Substitutions in a minibinder against Empedobacter TonB

The target was the energy transducer TonB from Empedobacter, possibly a single domain of it.

Target sequence: MKRLILISGIFLSQFLFAQKIYTKNQVDKEPTFSACNNRIDEQCFSKKLISELTKKLSDFLVTLPKGVYKSTINFTINEDGKFTNYKYSGNKKLGEESVNALKIIMLKQEKNKVKVIPANIKGKAVKMSYSLPVNIKIDA

Starting binder sequence: SDEDELEFQYRRYVRILERVVRRLPGVSERRKRRLIRRVRRQLRRRYRRLIRELREGDDDDDDDELRDLLIISLGNVFRVVLEEIEELV

All structures and outcomes described here were computed, and none was measured in an assay.

The first step put Gly57Tyr+Ile72Lys into the starting binder, the initial template. Gly57, on helix 2, only grazed target Lys108 and Lys111, while Ile72, on helix 3, lay against target Asn100. The pair came out level in the prediction and was dropped. The tyrosine rested on both lysines and hydrogen-bonded to target Asn112, and Lys72 kept the Asn100 contact. Binder Asp62 lost target Leu107, so gains and losses may have cancelled.

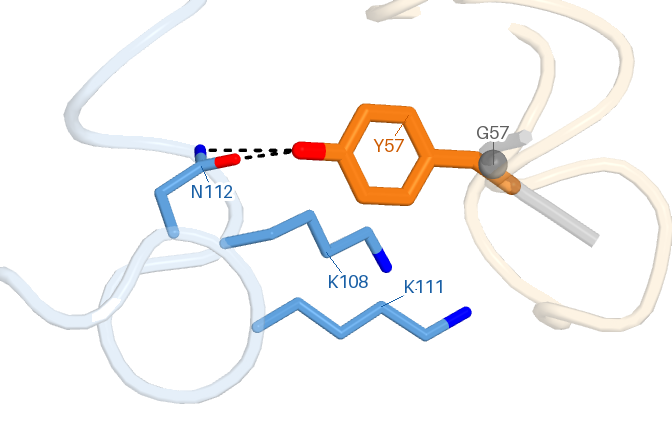
Gly57Tyr beside target Lys108, Lys111 and Asn112, with the old side chain gray, the new one orange and target residues blue. Dashes in these pictures mark polar contacts in a single prediction; the text goes by what most predictions agree on, which may be fewer bonds.

Asp62Glu+Glu65Tyr changed a loop residue touching target Leu107 and Lys108, and a helix 3 residue also touching Leu107. This was expected to hurt. Both replacements kept those partners, and the contacts offered no clear explanation, although binder Arg49 lost a hydrogen bond to the target backbone and binder Glu84 left target Pro65.

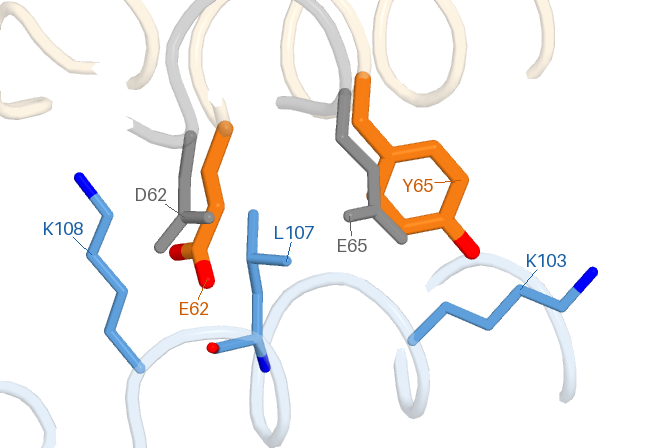
Asp62Glu+Glu65Tyr with target Lys103, Leu107 and Lys108.

Glu65Pro+Ser73Asp took the same Leu107 contact together with a helix 3 serine that hydrogen-bonded to target Glu97. The variant fell far behind in the prediction, with no reliable bound arrangement. Aspartate would put a negative charge beside Glu97, and proline could disturb the helix; either might have been responsible.

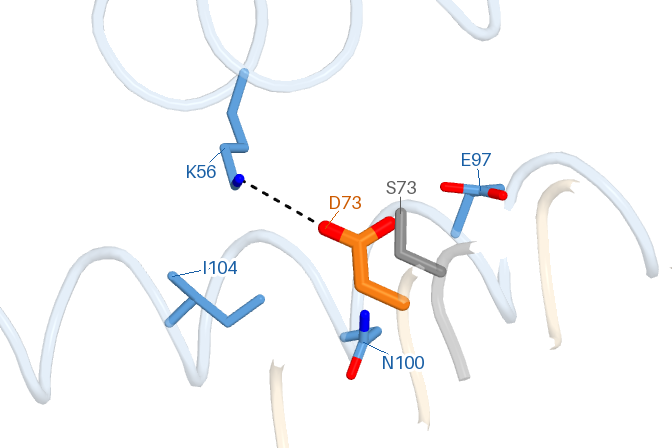
Ser73Asp with target Lys56, Glu97, Asn100 and Ile104.

Next came Leu69Asp+Asn76Leu, both on helix 3. Leu69 nestled against target Lys103 and Ile104 and made a backbone hydrogen bond with target Asn100, while Asn76 hydrogen-bonded to Glu97. The pair was predicted to destabilize the complex severely, and the binder could not be placed with confidence. The chemistry was probably mismatched at both sites, with a charge against nonpolar surface and a hydrocarbon facing a carboxylate.

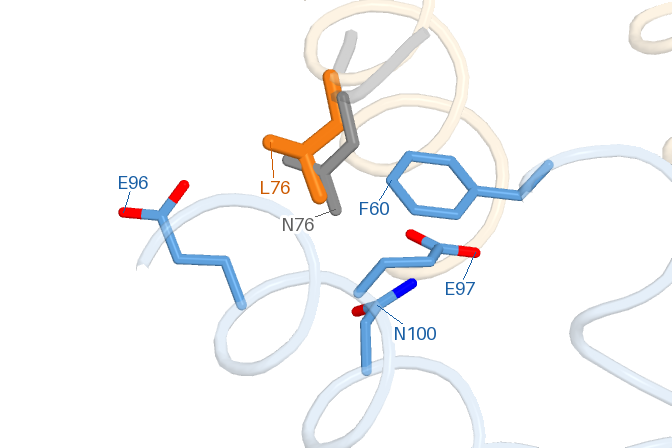
Asn76Leu, laid onto the template's pose, with target Phe60, Glu96, Glu97 and Asn100.

Gly57Asp+Glu84Asn returned to the glycine near target Lys108 and Lys111 and added a helix 3 glutamate that leaned on target Pro65. This step was predicted to stabilize the complex and became the template. Asp57 formed salt bridges with both lysines, and Asn84 kept Pro65 while hydrogen-bonding to the backbone of target Thr63. These gains apparently outweighed a few losses, including the bond from binder Ser73 to Glu97, though neither substitution could be credited alone.

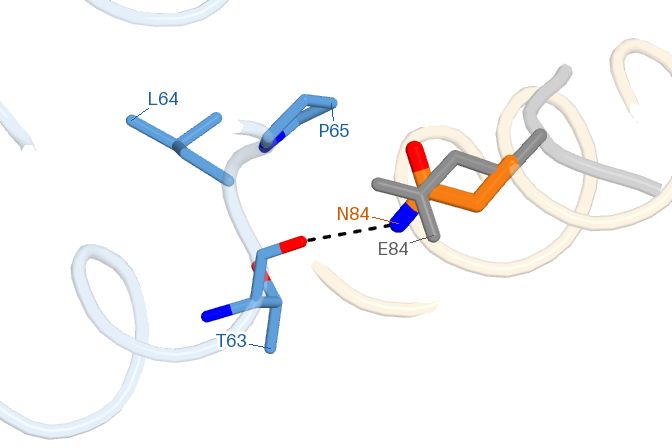
Glu84Asn with target Thr63, Leu64 and Pro65.

Gln9Arg+Val20Ala altered helix 1, where neither residue had lasting contact with TonB. The variant came out ahead in the prediction and was carried forward as the template. The new residues made no steady contact either, so the interface did not explain the gain. An effect on the binder's own fold was possible.

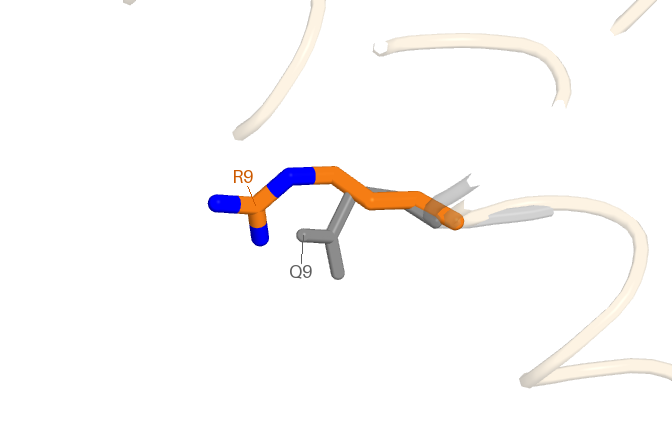
Gln9Arg, with no target residue near enough to be drawn.

In Leu70Asn+Asn84Phe, the leucine only brushed target Ile104, and the asparagine held target Thr63 and Pro65. The prediction put this pair behind the template. Asn70 remained marginal, and Phe84 made no stable contact. A phenyl ring cannot replace an amide's hydrogen bond, which plausibly contributed.

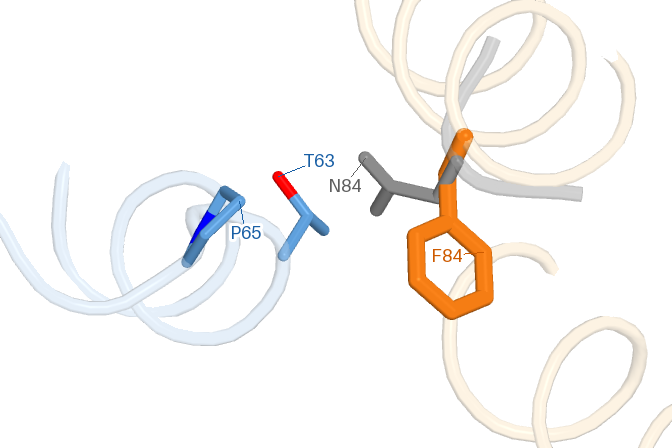
Asn84Phe with target Thr63 and Pro65.

Glu65Asp+Asn84Asp shortened the side chain on target Leu107 and charged the one bonded to the Thr63 backbone. It was expected to hurt. Asp65 still reached Leu107, but Asp84 only skimmed Thr63 and Pro65. Aspartate has nearly asparagine's shape without its donor group, suggesting that hydrogen-bond donation mattered at position 84.

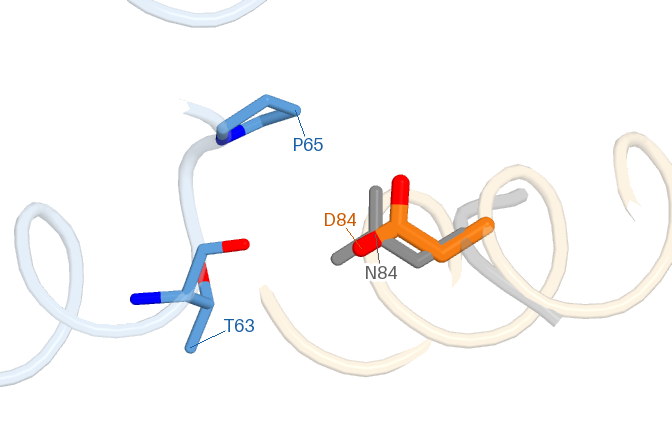
Asn84Asp with target Thr63 and Pro65.

Leu69Asn+Ile72His replaced the aliphatic residues lying over target Asn100, Lys103 and Ile104. Together they were predicted to destabilize the complex. Asn69 retained the leucine's partners, but His72 drew back from Asn100. Polar groups probably covered this surface less well, despite a new salt bridge from binder Asp60 to target Lys108.

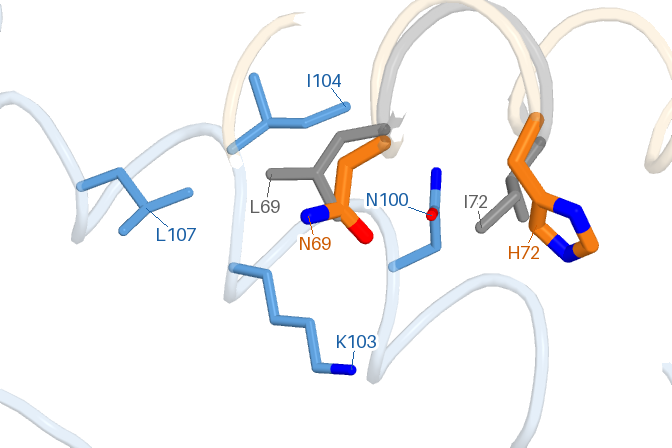
Leu69Asn+Ile72His with target Asn100, Lys103, Ile104 and Leu107.

The next step was Arg49Glu+Asn76Tyr. Arg49, on helix 2, formed a salt bridge with target Asp59 and lay along target Lys56, bonding to its backbone; Asn76 bonded to target Glu97. The pair was expected to hurt badly. Glu49 kept only faint contact, and Tyr76 spread over target Glu96, Glu97 and Asn100 without the hydrogen bond. Binder Arg46 also lost its bridge to Asp59, so weakened pairing with the target's acids was a likely cause.

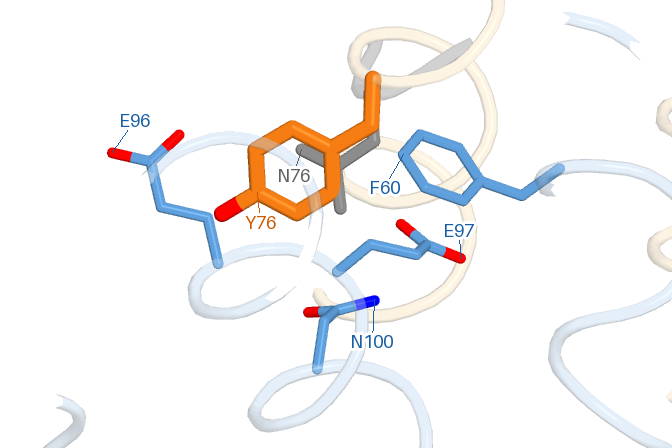
Asn76Tyr with target Phe60, Glu96, Glu97 and Asn100.

Gln42Arg+Glu56Arg changed helix 2 residues that respectively touched target Thr63 and made a backbone hydrogen bond with target Lys111. The result trailed far behind in the prediction. Both contacts survived, but binder Arg49 slipped off target Lys56. Reversing a negative charge near the target's lysines may have been costly.

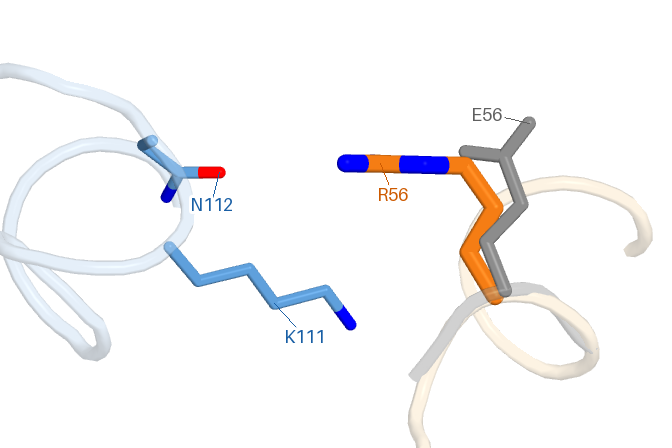
Glu56Arg with target Lys111 and Asn112.

Ile72His+Glu83Tyr involved the isoleucine on target Asn100 and a helix 3 glutamate salt-bridged to target Lys93. Here the substitutions were expected to hurt. His72 stayed against Asn100, and Tyr83 lay against Lys93 without pairing its charge. The missing salt bridge was the most visible cost, though the histidine may have contributed.

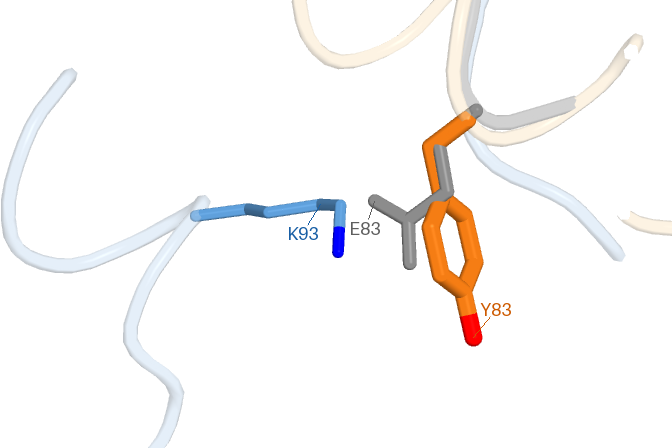
Glu83Tyr with target Lys93.

Leu69Gln+Val81Tyr revisited the leucine on target Lys103 and Ile104, along with a helix 3 valine touching target Thr63. A large destabilization of the complex was predicted. Gln69 added a hydrogen bond to Asn100 and Tyr81 kept Thr63, but binder Gln42 lost Thr63, Arg45 lost target Asp59, and Asp57 lost its bridge to Lys111. The bulky ring may have displaced helix 2.

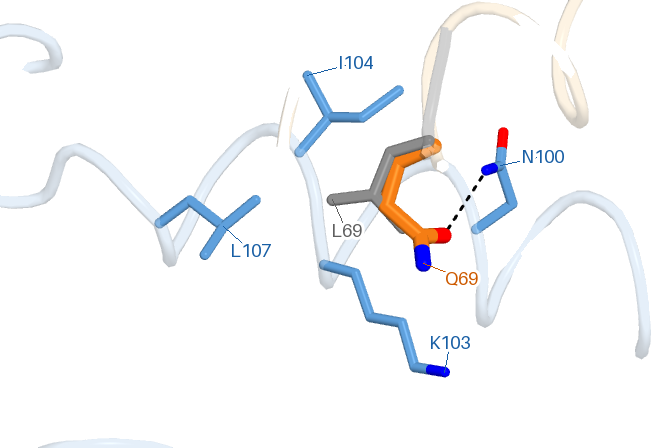
Leu69Gln with target Asn100, Lys103, Ile104 and Leu107.

Arg46Tyr+Leu69Tyr paired that leucine with a helix 2 arginine bridging target Asp59 and Glu97. It came out behind in the prediction. Tyr46 touched Asp59 and target Phe60 and hydrogen-bonded to Glu97, while Tyr69 extended its reach to Leu107. The added aromatic surface seemingly did not repay the lost salt bridges.

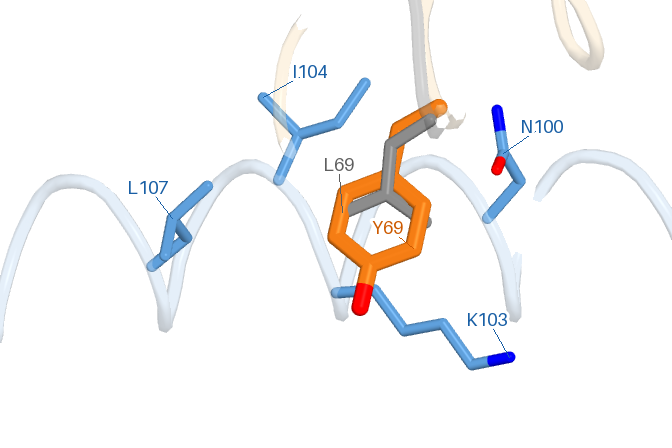
Leu69Tyr with target Asn100, Lys103, Ile104 and Leu107.

In Glu56Asp+Val80Pro, the glutamate had the backbone bond with target Lys111, and the valine, on helix 3, sat among target Phe60, Thr63 and Lys93. This was predicted to destabilize the complex greatly. Asp56 preserved the bond, whereas Pro80 kept only Thr63. Proline probably filled the site poorly and, lacking a backbone NH, strained the helix.

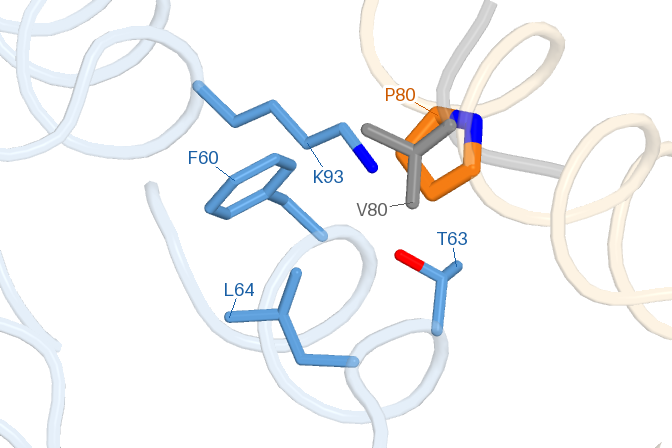
Val80Pro with target Phe60, Thr63, Leu64 and Lys93.

Arg49Glu+Leu69Ile combined the arginine paired with target Asp59 and the leucine over target Lys103 and Ile104. The prediction left it far behind. Glu49 now held a like charge close to Asp59, and binder Arg46 again lost its bridge there. Ile69 stayed in contact but gave up the backbone bond with Asn100. Repulsion was a plausible cause, though the isoleucine's branching could also have mattered.

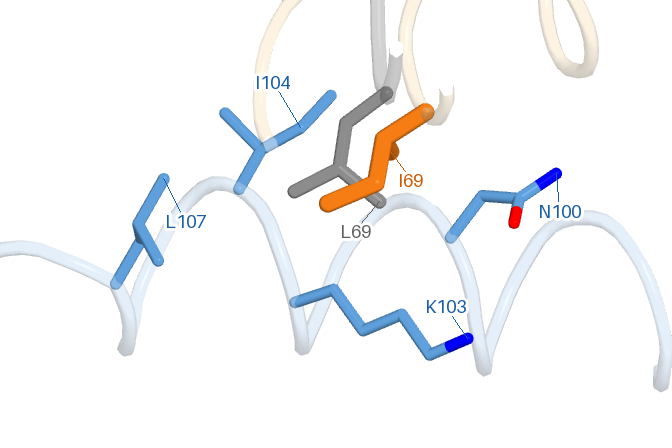
Leu69Ile with target Asn100, Lys103, Ile104 and Leu107.

Ser73Lys+Val80Tyr enlarged a serine that by now only grazed target Glu97, Asn100 and Ile104, and the valine beside target Phe60, Thr63 and Lys93. The pair was expected to hurt severely, and no dependable bound structure emerged. There may simply have been too little room for one or both side chains.

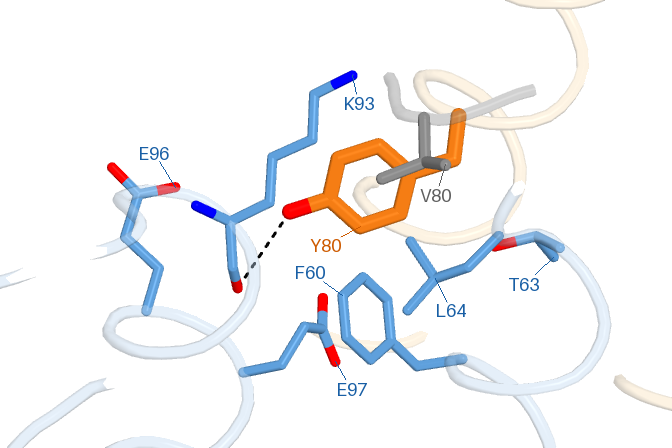
Val80Tyr with target Phe60, Thr63, Leu64, Lys93, Glu96 and Glu97.

With Arg38Val+Gln42Lys, both on helix 2, the arginine had no persistent target contact and the glutamine rested on target Thr63. This variant came out behind in the prediction. Val38 remained clear of the target, while Lys42 kept Thr63 and bonded to the backbone of target Val62. Binder Asn84 lost its bond to Thr63, perhaps an unfavorable exchange.

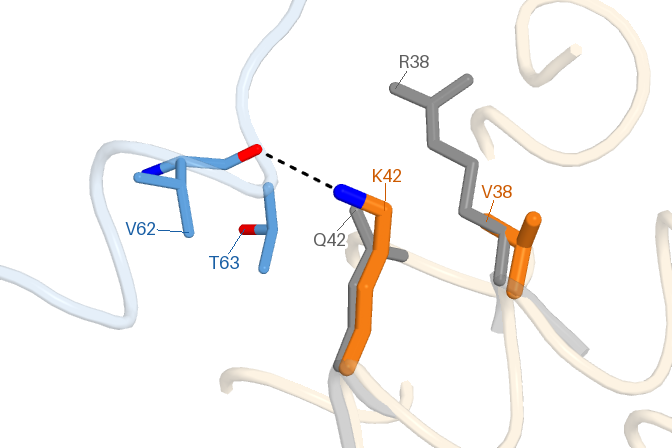
Arg38Val+Gln42Lys with target Val62 and Thr63.

Arg45Glu+Glu65Arg reversed the charges of a helix 2 residue touching target Asp59 and the helix 3 residue on target Leu107. It was expected to make little difference, and the template stood. Glu45 largely withdrew from Asp59, while Arg65 kept Leu107 and gained a salt bridge with target Glu110. The effects may have offset each other.

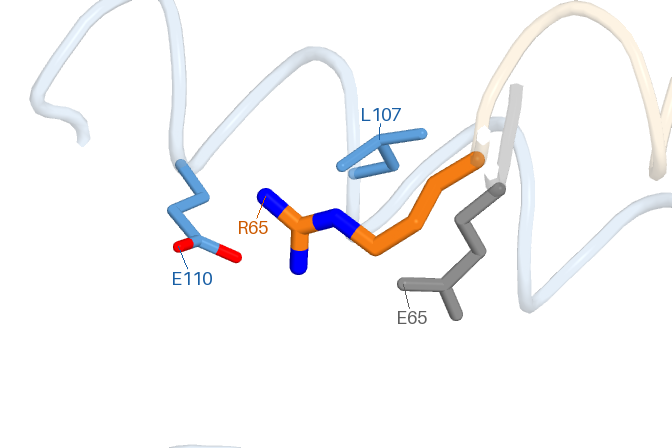
Glu65Arg with target Leu107 and Glu110.

The best design overall carried Gln9Arg+Val20Ala+Gly57Asp+Glu84Asn. It came out ahead of the starting binder in the prediction, with a confidently modelled interface.

Final binder sequence: SDEDELEFRYRRYVRILERAVRRLPGVSERRKRRLIRRVRRQLRRRYRRLIRELREDDDDDDDDELRDLLIISLGNVFRVVLENIEELV

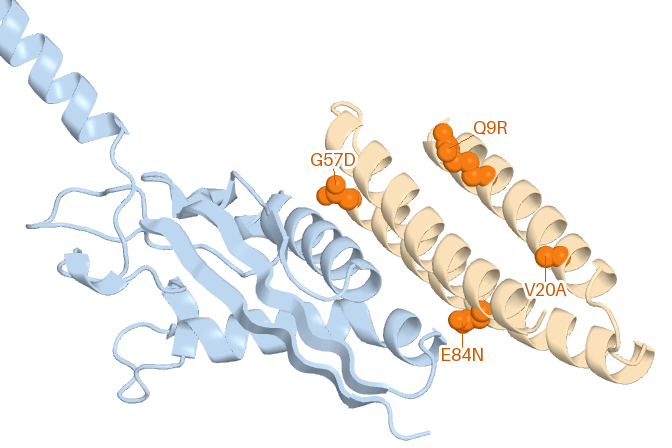
The final complex, with the target pale blue, the binder pale orange and side chains that differ from the start as orange spheres.

Because substitutions always came in pairs, the preferences at single positions remained inferences. On binder helix 2, the predictions favored charges complementary to TonB: arginines at 46 and 49 for target Asp59, with Arg46 also reaching Glu97, and acidic residues at 56 and 57 near target Lys108 and Lys111. On helix 3, they favored leucine at 69 against target Lys103 and Ile104, compact valines at 80 and 81 around target Phe60 and Thr63, asparagine at 76 for target Glu97, glutamate at 83 for target Lys93, and a donor such as asparagine at 84 for the Thr63 backbone.

The predictions disfavored variants with reversed charge at binder positions 49 or 56, a positive charge at 42, histidine at 72, a charged residue at 73, proline in helix 3, or tyrosine at 76, 80 or 81. Extra contacts were generally not enough when an existing salt bridge or hydrogen bond was lost in making them.